# Designing a nanobody against a Bacillota metallopeptidase family protein

A histidine stands out at this site, set among acidic side chains on a helix beside a β-strand. The target is a metallopeptidase family protein from Bacillota (possibly one domain of it), and the binder is a 125-residue nanobody. Structures and outcomes alike are computed, with each effect taken from a model's rating of a predicted interface.

Target: MGNLNEKYTIDDVHDMLEEIADTIPDVLFEDLQGGIVLIESAKMHPKSINNNLYINGEYVRNNMYNLIRIYYGSIIKTKGHLPRQQFKDKLEEVLIHEFRHHIEFKCNDFSLIKEDKEYIKKYLERYGK

Starting nanobody: EVQLVESGGGLVEAGGSLRLSCVASGLPSRIRRLAWFRQVPGQEREFVSHIQLSGGGTYYADSVKGRFTISRDNAKNAMYLQMNELKPDDTAVYYCAALSAITINRGGNIELLFWGQGTQVTVSS

Structure prediction before any mutation:
Amino acid sequence: MGNLNEKYTIDDVHDMLEEIADTIPDVLFEDLQGGIVLIESAKMHPKSINNNLYINGEYVRNNMYNLIRIYYGSIIKTKGHLPRQQFKDKLEEVLIHEFRHHIEFKCNDFSLIKEDKEYIKKYLERYGK
Amino acid sequence: EVQLVESGGGLVEAGGSLRLSCVASGLPSRIRRLAWFRQVPGQEREFVSHIQLSGGGTYYADSVKGRFTISRDNAKNAMYLQMNELKPDDTAVYYCAALSAITINRGGNIELLFWGQGTQVTVSS
Repeated sequence: MGNLNEKYTIDDVHDMLEEIADTIPDVLFEDLQGGIVLIESAKMHPKSINNNLYINGEYVRNNMYNLIRIYYGSIIKTKGHLPRQQFKDKLEEVLIHEFRHHIEFKCNDFSLIKEDKEYIKKYLERYGK
Repeated sequence: EVQLVESGGGLVEAGGSLRLSCVASGLPSRIRRLAWFRQVPGQEREFVSHIQLSGGGTYYADSVKGRFTISRDNAKNAMYLQMNELKPDDTAVYYCAALSAITINRGGNIELLFWGQGTQVTVSS
């Protein structure tokens, strides 16, 4: 993907995420077998109306492994205009949100999953028919 | 400097076994995983397996699960890949890799921070 016109390239975002990850205790990476993957493409939410609801990150669970996906394409479209520190703060917010899912899954706590559902509900209410 | 040196590749009959070794030195503190990747000429590199430096957790690509086992010897700064029930489709150059906390998927290709030189594995039918 050509990113010479973007304020932050995927490599810039990778470097920022590495700095953020260095602040996370190693114990929180336990049972995160698939690790963290920064994906070049954007991901649209299945319930998006007018192509304006992006997924910035997701926590994937299955019988075999757990992983976090971070979508560069989505984050650049939604946050790419911000000054560097504000942009990095938003990256951290996205990553920590997915880590909360990982921790809650390990502890059988589903509270963050409910918060995601309520966010989508609010979004759809704005764009009712 | 980071150095990753693979050994143990070779020619083996289908159904056979090989054990690959990777000796690592100079790893920065941010390295969180050691991994094996493989590449067939003209194709993209394919993830095979990794092991977490903290906690020792392992992960395998579906294509090798049950046949390959990754392990680590901290005293020797070495990582191993035991490859059993080898198939002709396993023929590739196998690379040792050292990965930071985040990898990059660029159009389906997995990009890593540090690579070894690679060792050839050839499985004859």

Numbering is sequential along each chain, not an antibody scheme. That histidine is the target's His14, and the nanobody's CDR3 lies against it while pairing with the target backbone from Ile36 to Glu40. Each round mutates the template, meaning the best design so far.

## Round 1: Gln52→Phe

Gln52→Phe in CDR2 makes a better predicted binder. The glutamine only grazes the target's Phe29, whereas the new ring rests against both Phe29 and Asp26, probably covering more nonpolar surface. This becomes the template.

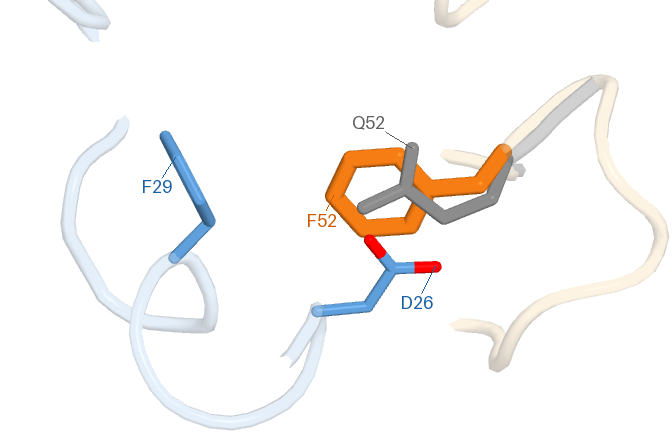
Gln52→Phe near target Asp26 and Phe29, with the old binder overlaid on the new pose (old side chain gray, new orange, target blue). Each close-up shows one of several predicted models, with close polar atoms joined by dashes; the text counts only contacts that most of the models share.

## Round 2: Asn105→Glu

With Asn105→Glu in CDR3, predicted affinity falls. Both residues pair with the target's Leu38 and Glu40 backbone and lie against Ile39, so the contacts offer no explanation. Negative charge may be unwelcome on this acidic surface. Asn105 stays.

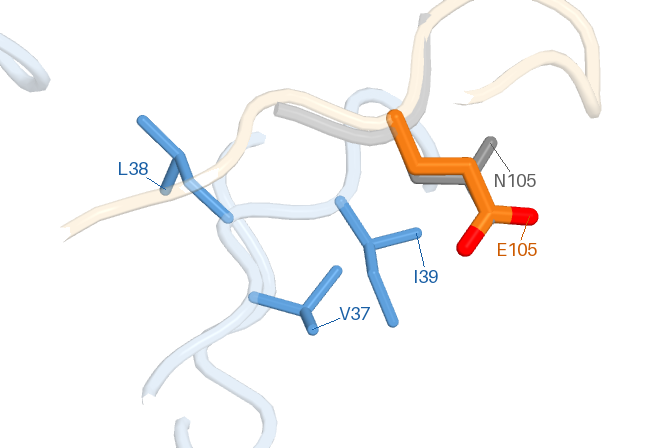
Asn105→Glu beside target Val37, Leu38 and Ile39.

## Round 3: Phe52→Ile and Ile102→Val

Together, Phe52→Ile and Ile102→Val are predicted to stabilize the complex. Ile52 keeps the packing on the target's Asp26 and Phe29 and adds Glu30. In CDR3, Val102 sits like the isoleucine, against target His14, Leu17, Glu18 and Ile36, with its backbone hydrogen-bonded to His14 and Glu18.

The nanobody's His50 also engages Glu30 and its Ala101 backbone bonds to Glu18, while its Arg33 lets go of Leu32. Neither mutation can be credited alone, and both enter the template.

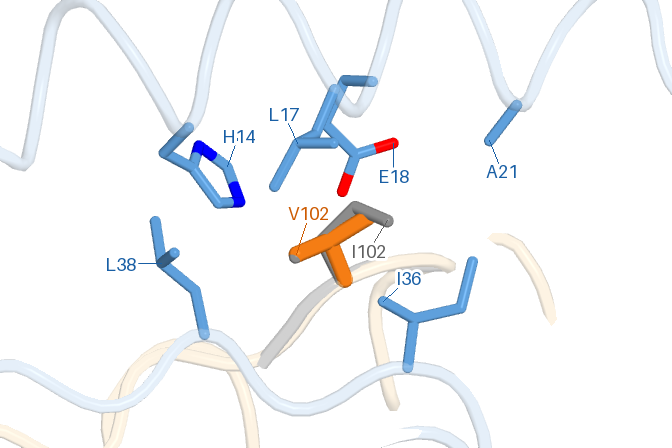
Ile102→Val among target His14, Leu17, Glu18, Ala21, Ile36 and Leu38.

## Round 4: His50→Gln and Tyr59→Ala

The CDR2 pair His50→Gln and Tyr59→Ala gives a poorer predicted binder. Gln50 preserves the hydrogen bond to the target's Glu30 backbone but loses the packing there. Tyr59 covers target Glu30, Asp31 and Gln33 and hydrogen-bonds to Gln33, while alanine scarcely reaches Glu30. Either loss could matter, and both mutations are dropped.

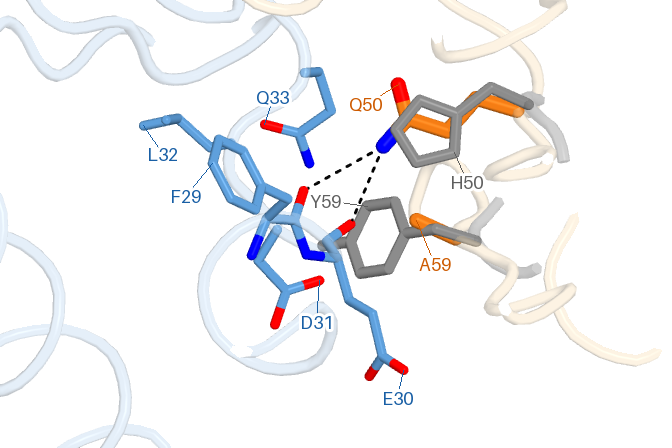
His50→Gln and Tyr59→Ala with the target stretch from Phe29 to Gln33.

## Round 5: Thr58→Arg and Val102→Ser

Predicted affinity falls with Thr58→Arg and Val102→Ser. In CDR2, Thr58 merely brushes the target's Glu30, and arginine finds no lasting partner. Ser102 still touches target Leu17 and Ile36, but trades packing on His14 and Glu18 for side-chain hydrogen bonds. Those may not repay the lost hydrophobic contact, though Arg58 could contribute too. The template stands.

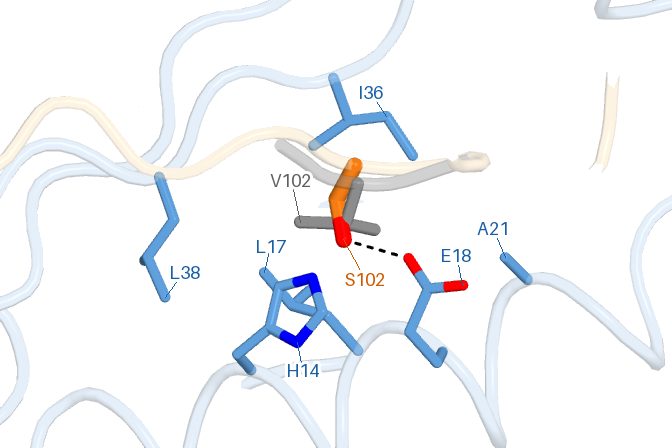
Val102→Ser among target His14, Leu17, Glu18, Ala21, Ile36 and Leu38.

## Round 6: Tyr59→Lys

Tyr59→Lys is predicted to destabilize the complex severely. Like alanine, lysine only skims the target's Glu30, giving up the tyrosine's contacts with Asp31 and Gln33. This suggests that a broad ring suits the spot better than a positive charge, despite the acids nearby. Tyr59 is retained.

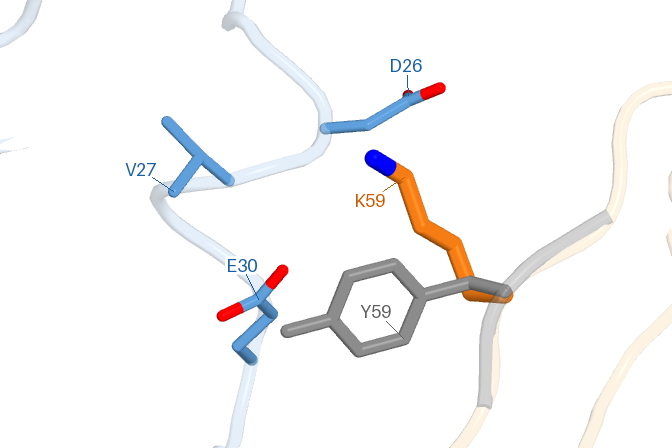
Tyr59→Lys near target Asp26, Val27 and Glu30, with the old binder overlaid on the new pose.

## Round 7: Ala101→Lys

Ala101→Lys in CDR3 leaves predicted affinity about level. Lysine forms salt bridges with the target's Asp22 and Asp26 and packs against Ala21 and Phe29. The backbone pairing with Ile36 survives, but the bond to Glu18 goes. That loss, or the cost of ordering and desolvating a lysine, may cancel the gains. Ala101 stays.

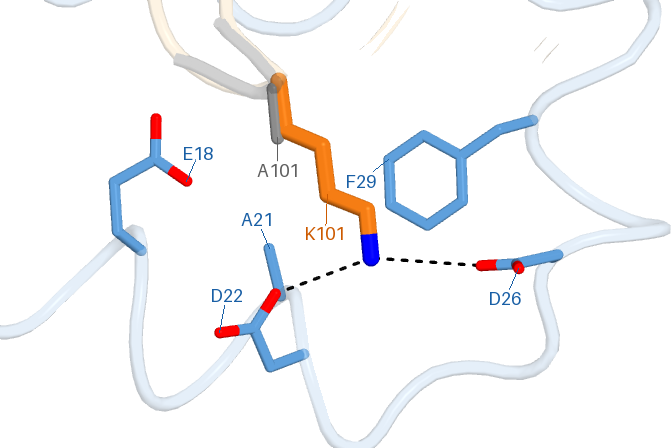
Ala101→Lys with target Glu18, Ala21, Asp22, Asp26 and Phe29.

## Round 8: Ser100→Lys

Ser100→Lys, also in CDR3, produces a much poorer predicted binder. Serine has only glancing contact with the target's His14 and Glu18, and lysine presses against Glu18 without a salt bridge. The nanobody's Arg30 and Ala101 gain packing, but its framework Glu46 and Phe47 leave target Met64 and Gln33, and its His50 loses the bond to Glu30. The longer side chain may shift the whole binder. It is discarded.

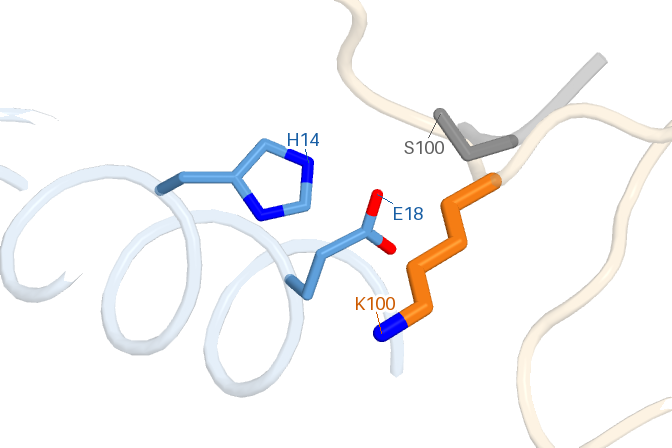
Ser100→Lys beside target His14 and Glu18.

## Round 9: Arg32→Leu and Arg33→Tyr

Predicted affinity falls sharply with Arg32→Leu and Arg33→Tyr in CDR1. In the template, Arg32 lightly touches the target's Asp22, and Arg33 hydrogen-bonds to the target's Gln33 backbone. The variant cannot be placed reliably, so its contacts are unknown. Removing positive charge opposite an acidic surface is a plausible cause. Both arginines remain.

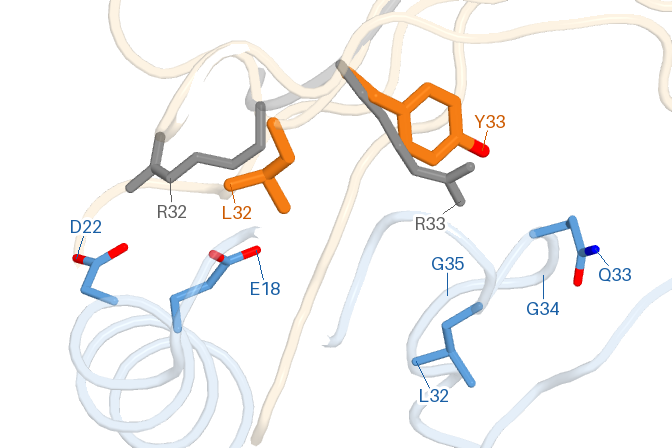
Arg32→Leu and Arg33→Tyr overlaid on the earlier design's pose, near target Glu18, Asp22 and Leu32 to Gly35.

## Round 10: Thr58→Asn and Leu112→Ile

Combining Thr58→Asn with Leu112→Ile is predicted to destabilize the complex greatly. Neither new residue holds a steady contact, so CDR3 loses the packing of Leu112 on the target's His14. The nanobody's His50 moves from target Glu30 to Gln33, and the framework contacts with Met64 and Gln33 disappear. Isoleucine's earlier branch point may keep it off His14, but Asn58 could share the blame. Neither is kept.

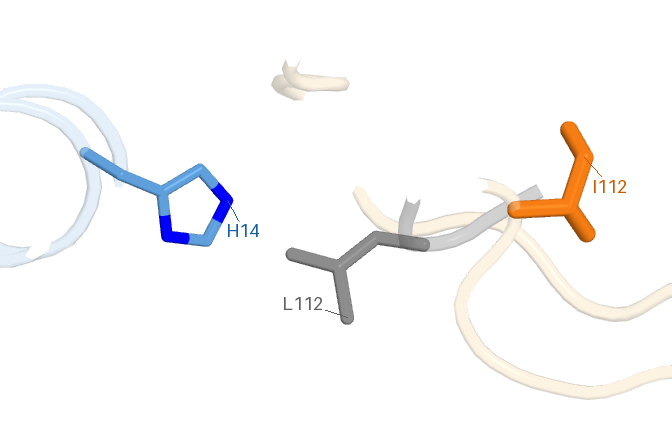
Leu112→Ile next to target His14.

## Round 11: Thr103→Leu

Thr103→Leu in CDR3 yields a better predicted binder. Both residues pair with the backbone of the target's Ile36 and Leu38, and the nanobody's Ala101 actually loses its bond to Glu18. The contacts do not explain the gain, although a moderately sized aliphatic side chain may suit this hydrophobic strand. Leu103 joins the template.

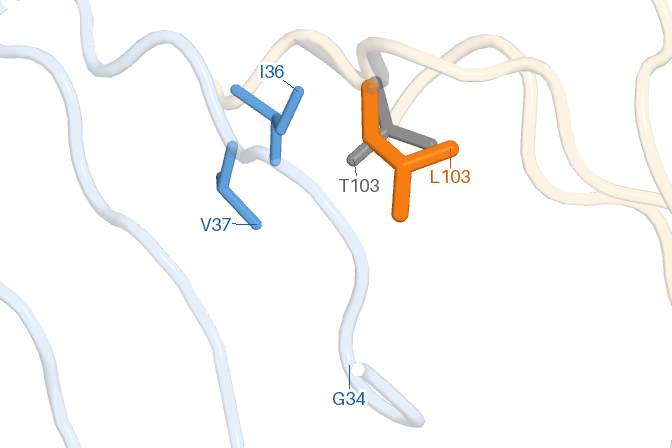
Thr103→Leu beside target Gly34, Ile36 and Val37.

## Round 12: Arg33→Trp

Predicted affinity drops with Arg33→Trp. The indole lies against the target's Phe29 and Gly35, but the arginine's bond to the Gln33 backbone is gone. The nanobody's Tyr59 gains a hydrogen bond to target Asp31, while His50 loses its bond to Glu30. Aromatic packing seems an inadequate substitute for the charged hydrogen-bond donor, so Arg33 stays.

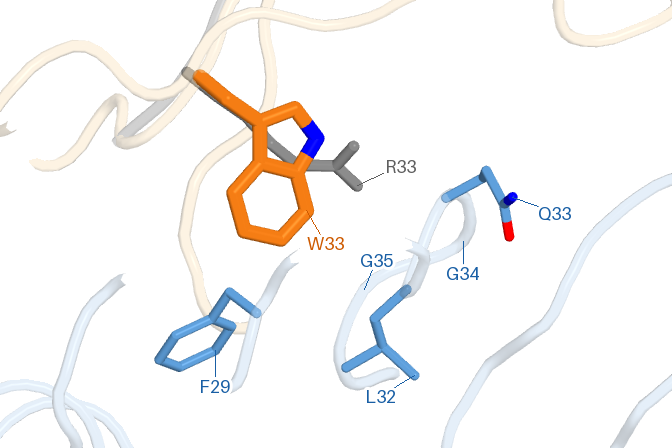
Arg33→Trp with target Phe29 and Leu32 to Gly35.

## Round 13: Arg32→Lys

Arg32→Lys makes neither a better nor a poorer predicted binder. In the current template, Arg32 forms a salt bridge with the target's Asp26, packs on Phe29 and hydrogen-bonds to the Ala21 backbone. Lysine gives up only the last of these, suggesting that a long, positive side chain is enough. The template keeps arginine.

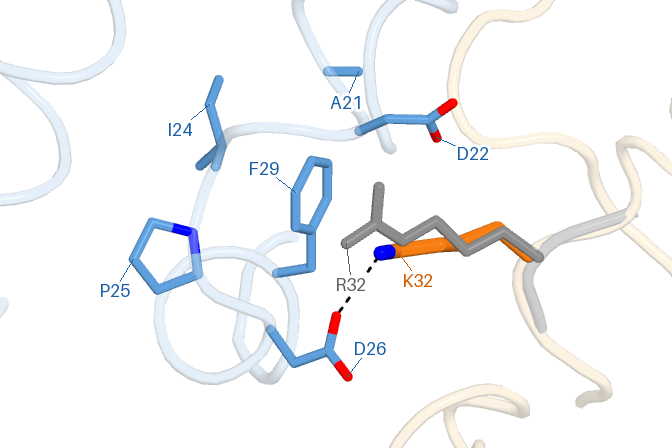
Arg32→Lys with target Ala21, Asp22, Ile24, Pro25, Asp26 and Phe29.

## Round 14: Arg106→Asn

Arg106→Asn in CDR3 is predicted to destabilize the complex. The salt bridge to the target's Asp11 gives way to packing on Glu40. The nanobody's Gly107 loses its backbone bond to Glu40, and its Glu111 now sits near the like-charged Asp11, although Ala101 regains its bond to Glu18. Asp11 appears to need a positive partner, and Arg106 is retained.

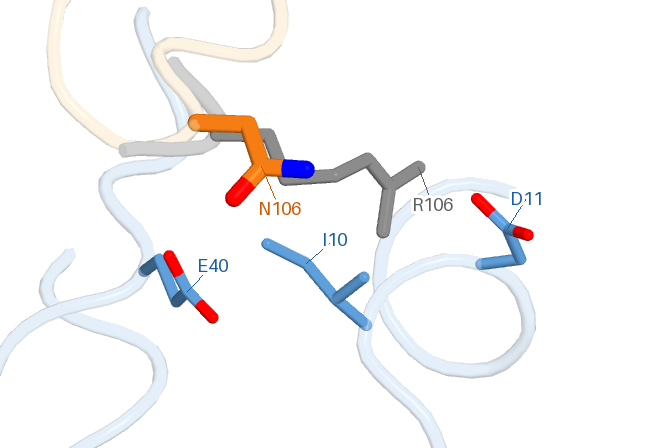
Arg106→Asn near target Ile10, Asp11 and Glu40.

## Round 15: Val102→Gln

With Val102→Gln, predicted affinity falls steeply. Valine nestles between the target's helix and Ile36, whereas the glutamine variant has no trustworthy pose to inspect. Taken with the serine variant, this suggests that polar side chains fit the pocket poorly. Val102 remains.

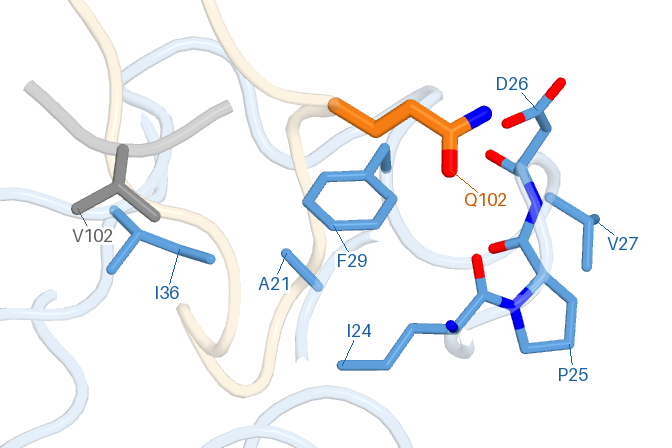
Val102→Gln overlaid on the earlier design's pose, with target Ala21, Ile24 to Val27, Phe29 and Ile36.

## Round 16: Leu112→Arg

Leu112→Arg is predicted to stabilize the complex. Arginine preserves the packing on the target's His14 and adds a salt bridge to Asp11. The nanobody's Ser100 and Ala101 backbone also gain hydrogen bonds to target Glu18, though Glu111 comes close to Asp11. A long side chain with a charged tip probably serves both the histidine and the acid. This is the new template.

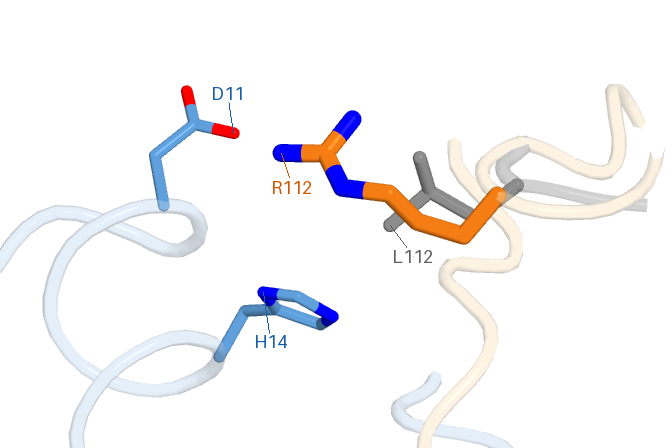
Leu112→Arg with target Asp11 and His14.

## Round 17: Ser54→Gly and Asn105→His

Predicted affinity is essentially unchanged by Ser54→Gly with Asn105→His. In CDR2, glycine forfeits the serine's hydrogen bond to the target's Asp26. His105 keeps the backbone pairing with Leu38 and Glu40 and the contact with Ile39, while the nanobody's Arg106 gains packing on target Ile10 and Glu40. The mutations may each be neutral or may offset one another. Neither is carried forward.

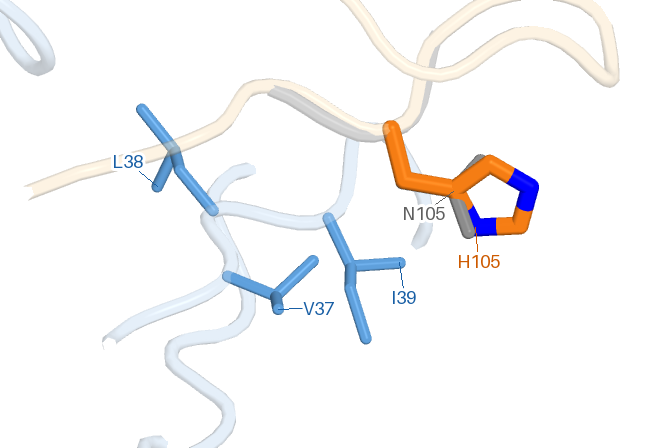
Asn105→His beside target Val37, Leu38 and Ile39.

## Round 18: Leu103→Tyr

Leu103→Tyr gives a far poorer predicted binder. Tyrosine keeps the strand pairing, packs on the target's Ile36 and Val37, and hydrogen-bonds to the Gly34 backbone. The nanobody's Ala101 and Arg112 gain contacts too, but its Arg32 and Gly55 lose hydrogen bonds to target Ile24 and Asp26. The bulky ring may displace the other loops, though the contacts hardly account for so large a drop. Leu103 stays.

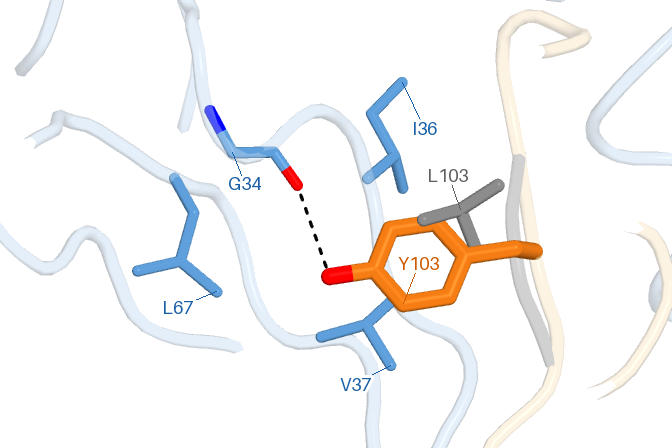
Leu103→Tyr with target Gly34, Ile36, Val37 and Leu67.

## The resulting design

The best design comes from round 16 and carries Gln52→Ile, Ile102→Val, Thr103→Leu and Leu112→Arg. It is a far better predicted binder than the starting nanobody, with a confidently modelled interface.

Final nanobody: EVQLVESGGGLVEAGGSLRLSCVASGLPSRIRRLAWFRQVPGQEREFVSHIILSGGGTYYADSVKGRFTISRDNAKNAMYLQMNELKPDDTAVYYCAALSAVLINRGGNIERLFWGQGTQVTVSS

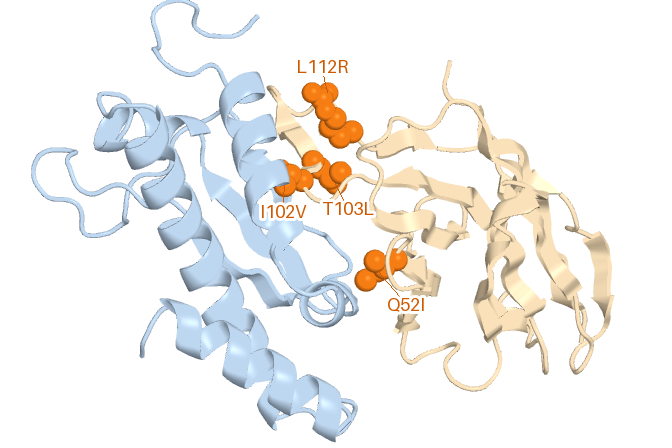
The whole final complex, with the target pale blue, the binder pale orange and side chains that differ from the start as orange spheres.

## What this target wants from a binder

The predictions favor a CDR3 whose residues 101, 103 and 105 pair with the target backbone from Ile36 to Glu40. Along that stretch they favor valine or isoleucine at 102, facing target His14, Leu17 and Ile36, and leucine at 103, with a small residue at 100. The nanobody's Ile104 covers target Ile10 and His14, but is never varied.

Positive charge is favored at particular spots on the binder: Arg106 and Arg112 opposite the target's Asp11, arginine or lysine at 32 opposite Asp26, and Arg33 by the Gln33 backbone. In CDR2, the models prefer a hydrophobic residue at 52 against target Phe29, and tyrosine at 59 across Glu30, Asp31 and Gln33.

They argue against polar side chains at binder position 102, glutamate at 105, tyrosine at 103, aromatic replacements at 33, and lysine at 59 or 100. Extra contacts are no guarantee either: even on this acidic surface, the salt bridges from Lys101 bring no predicted gain.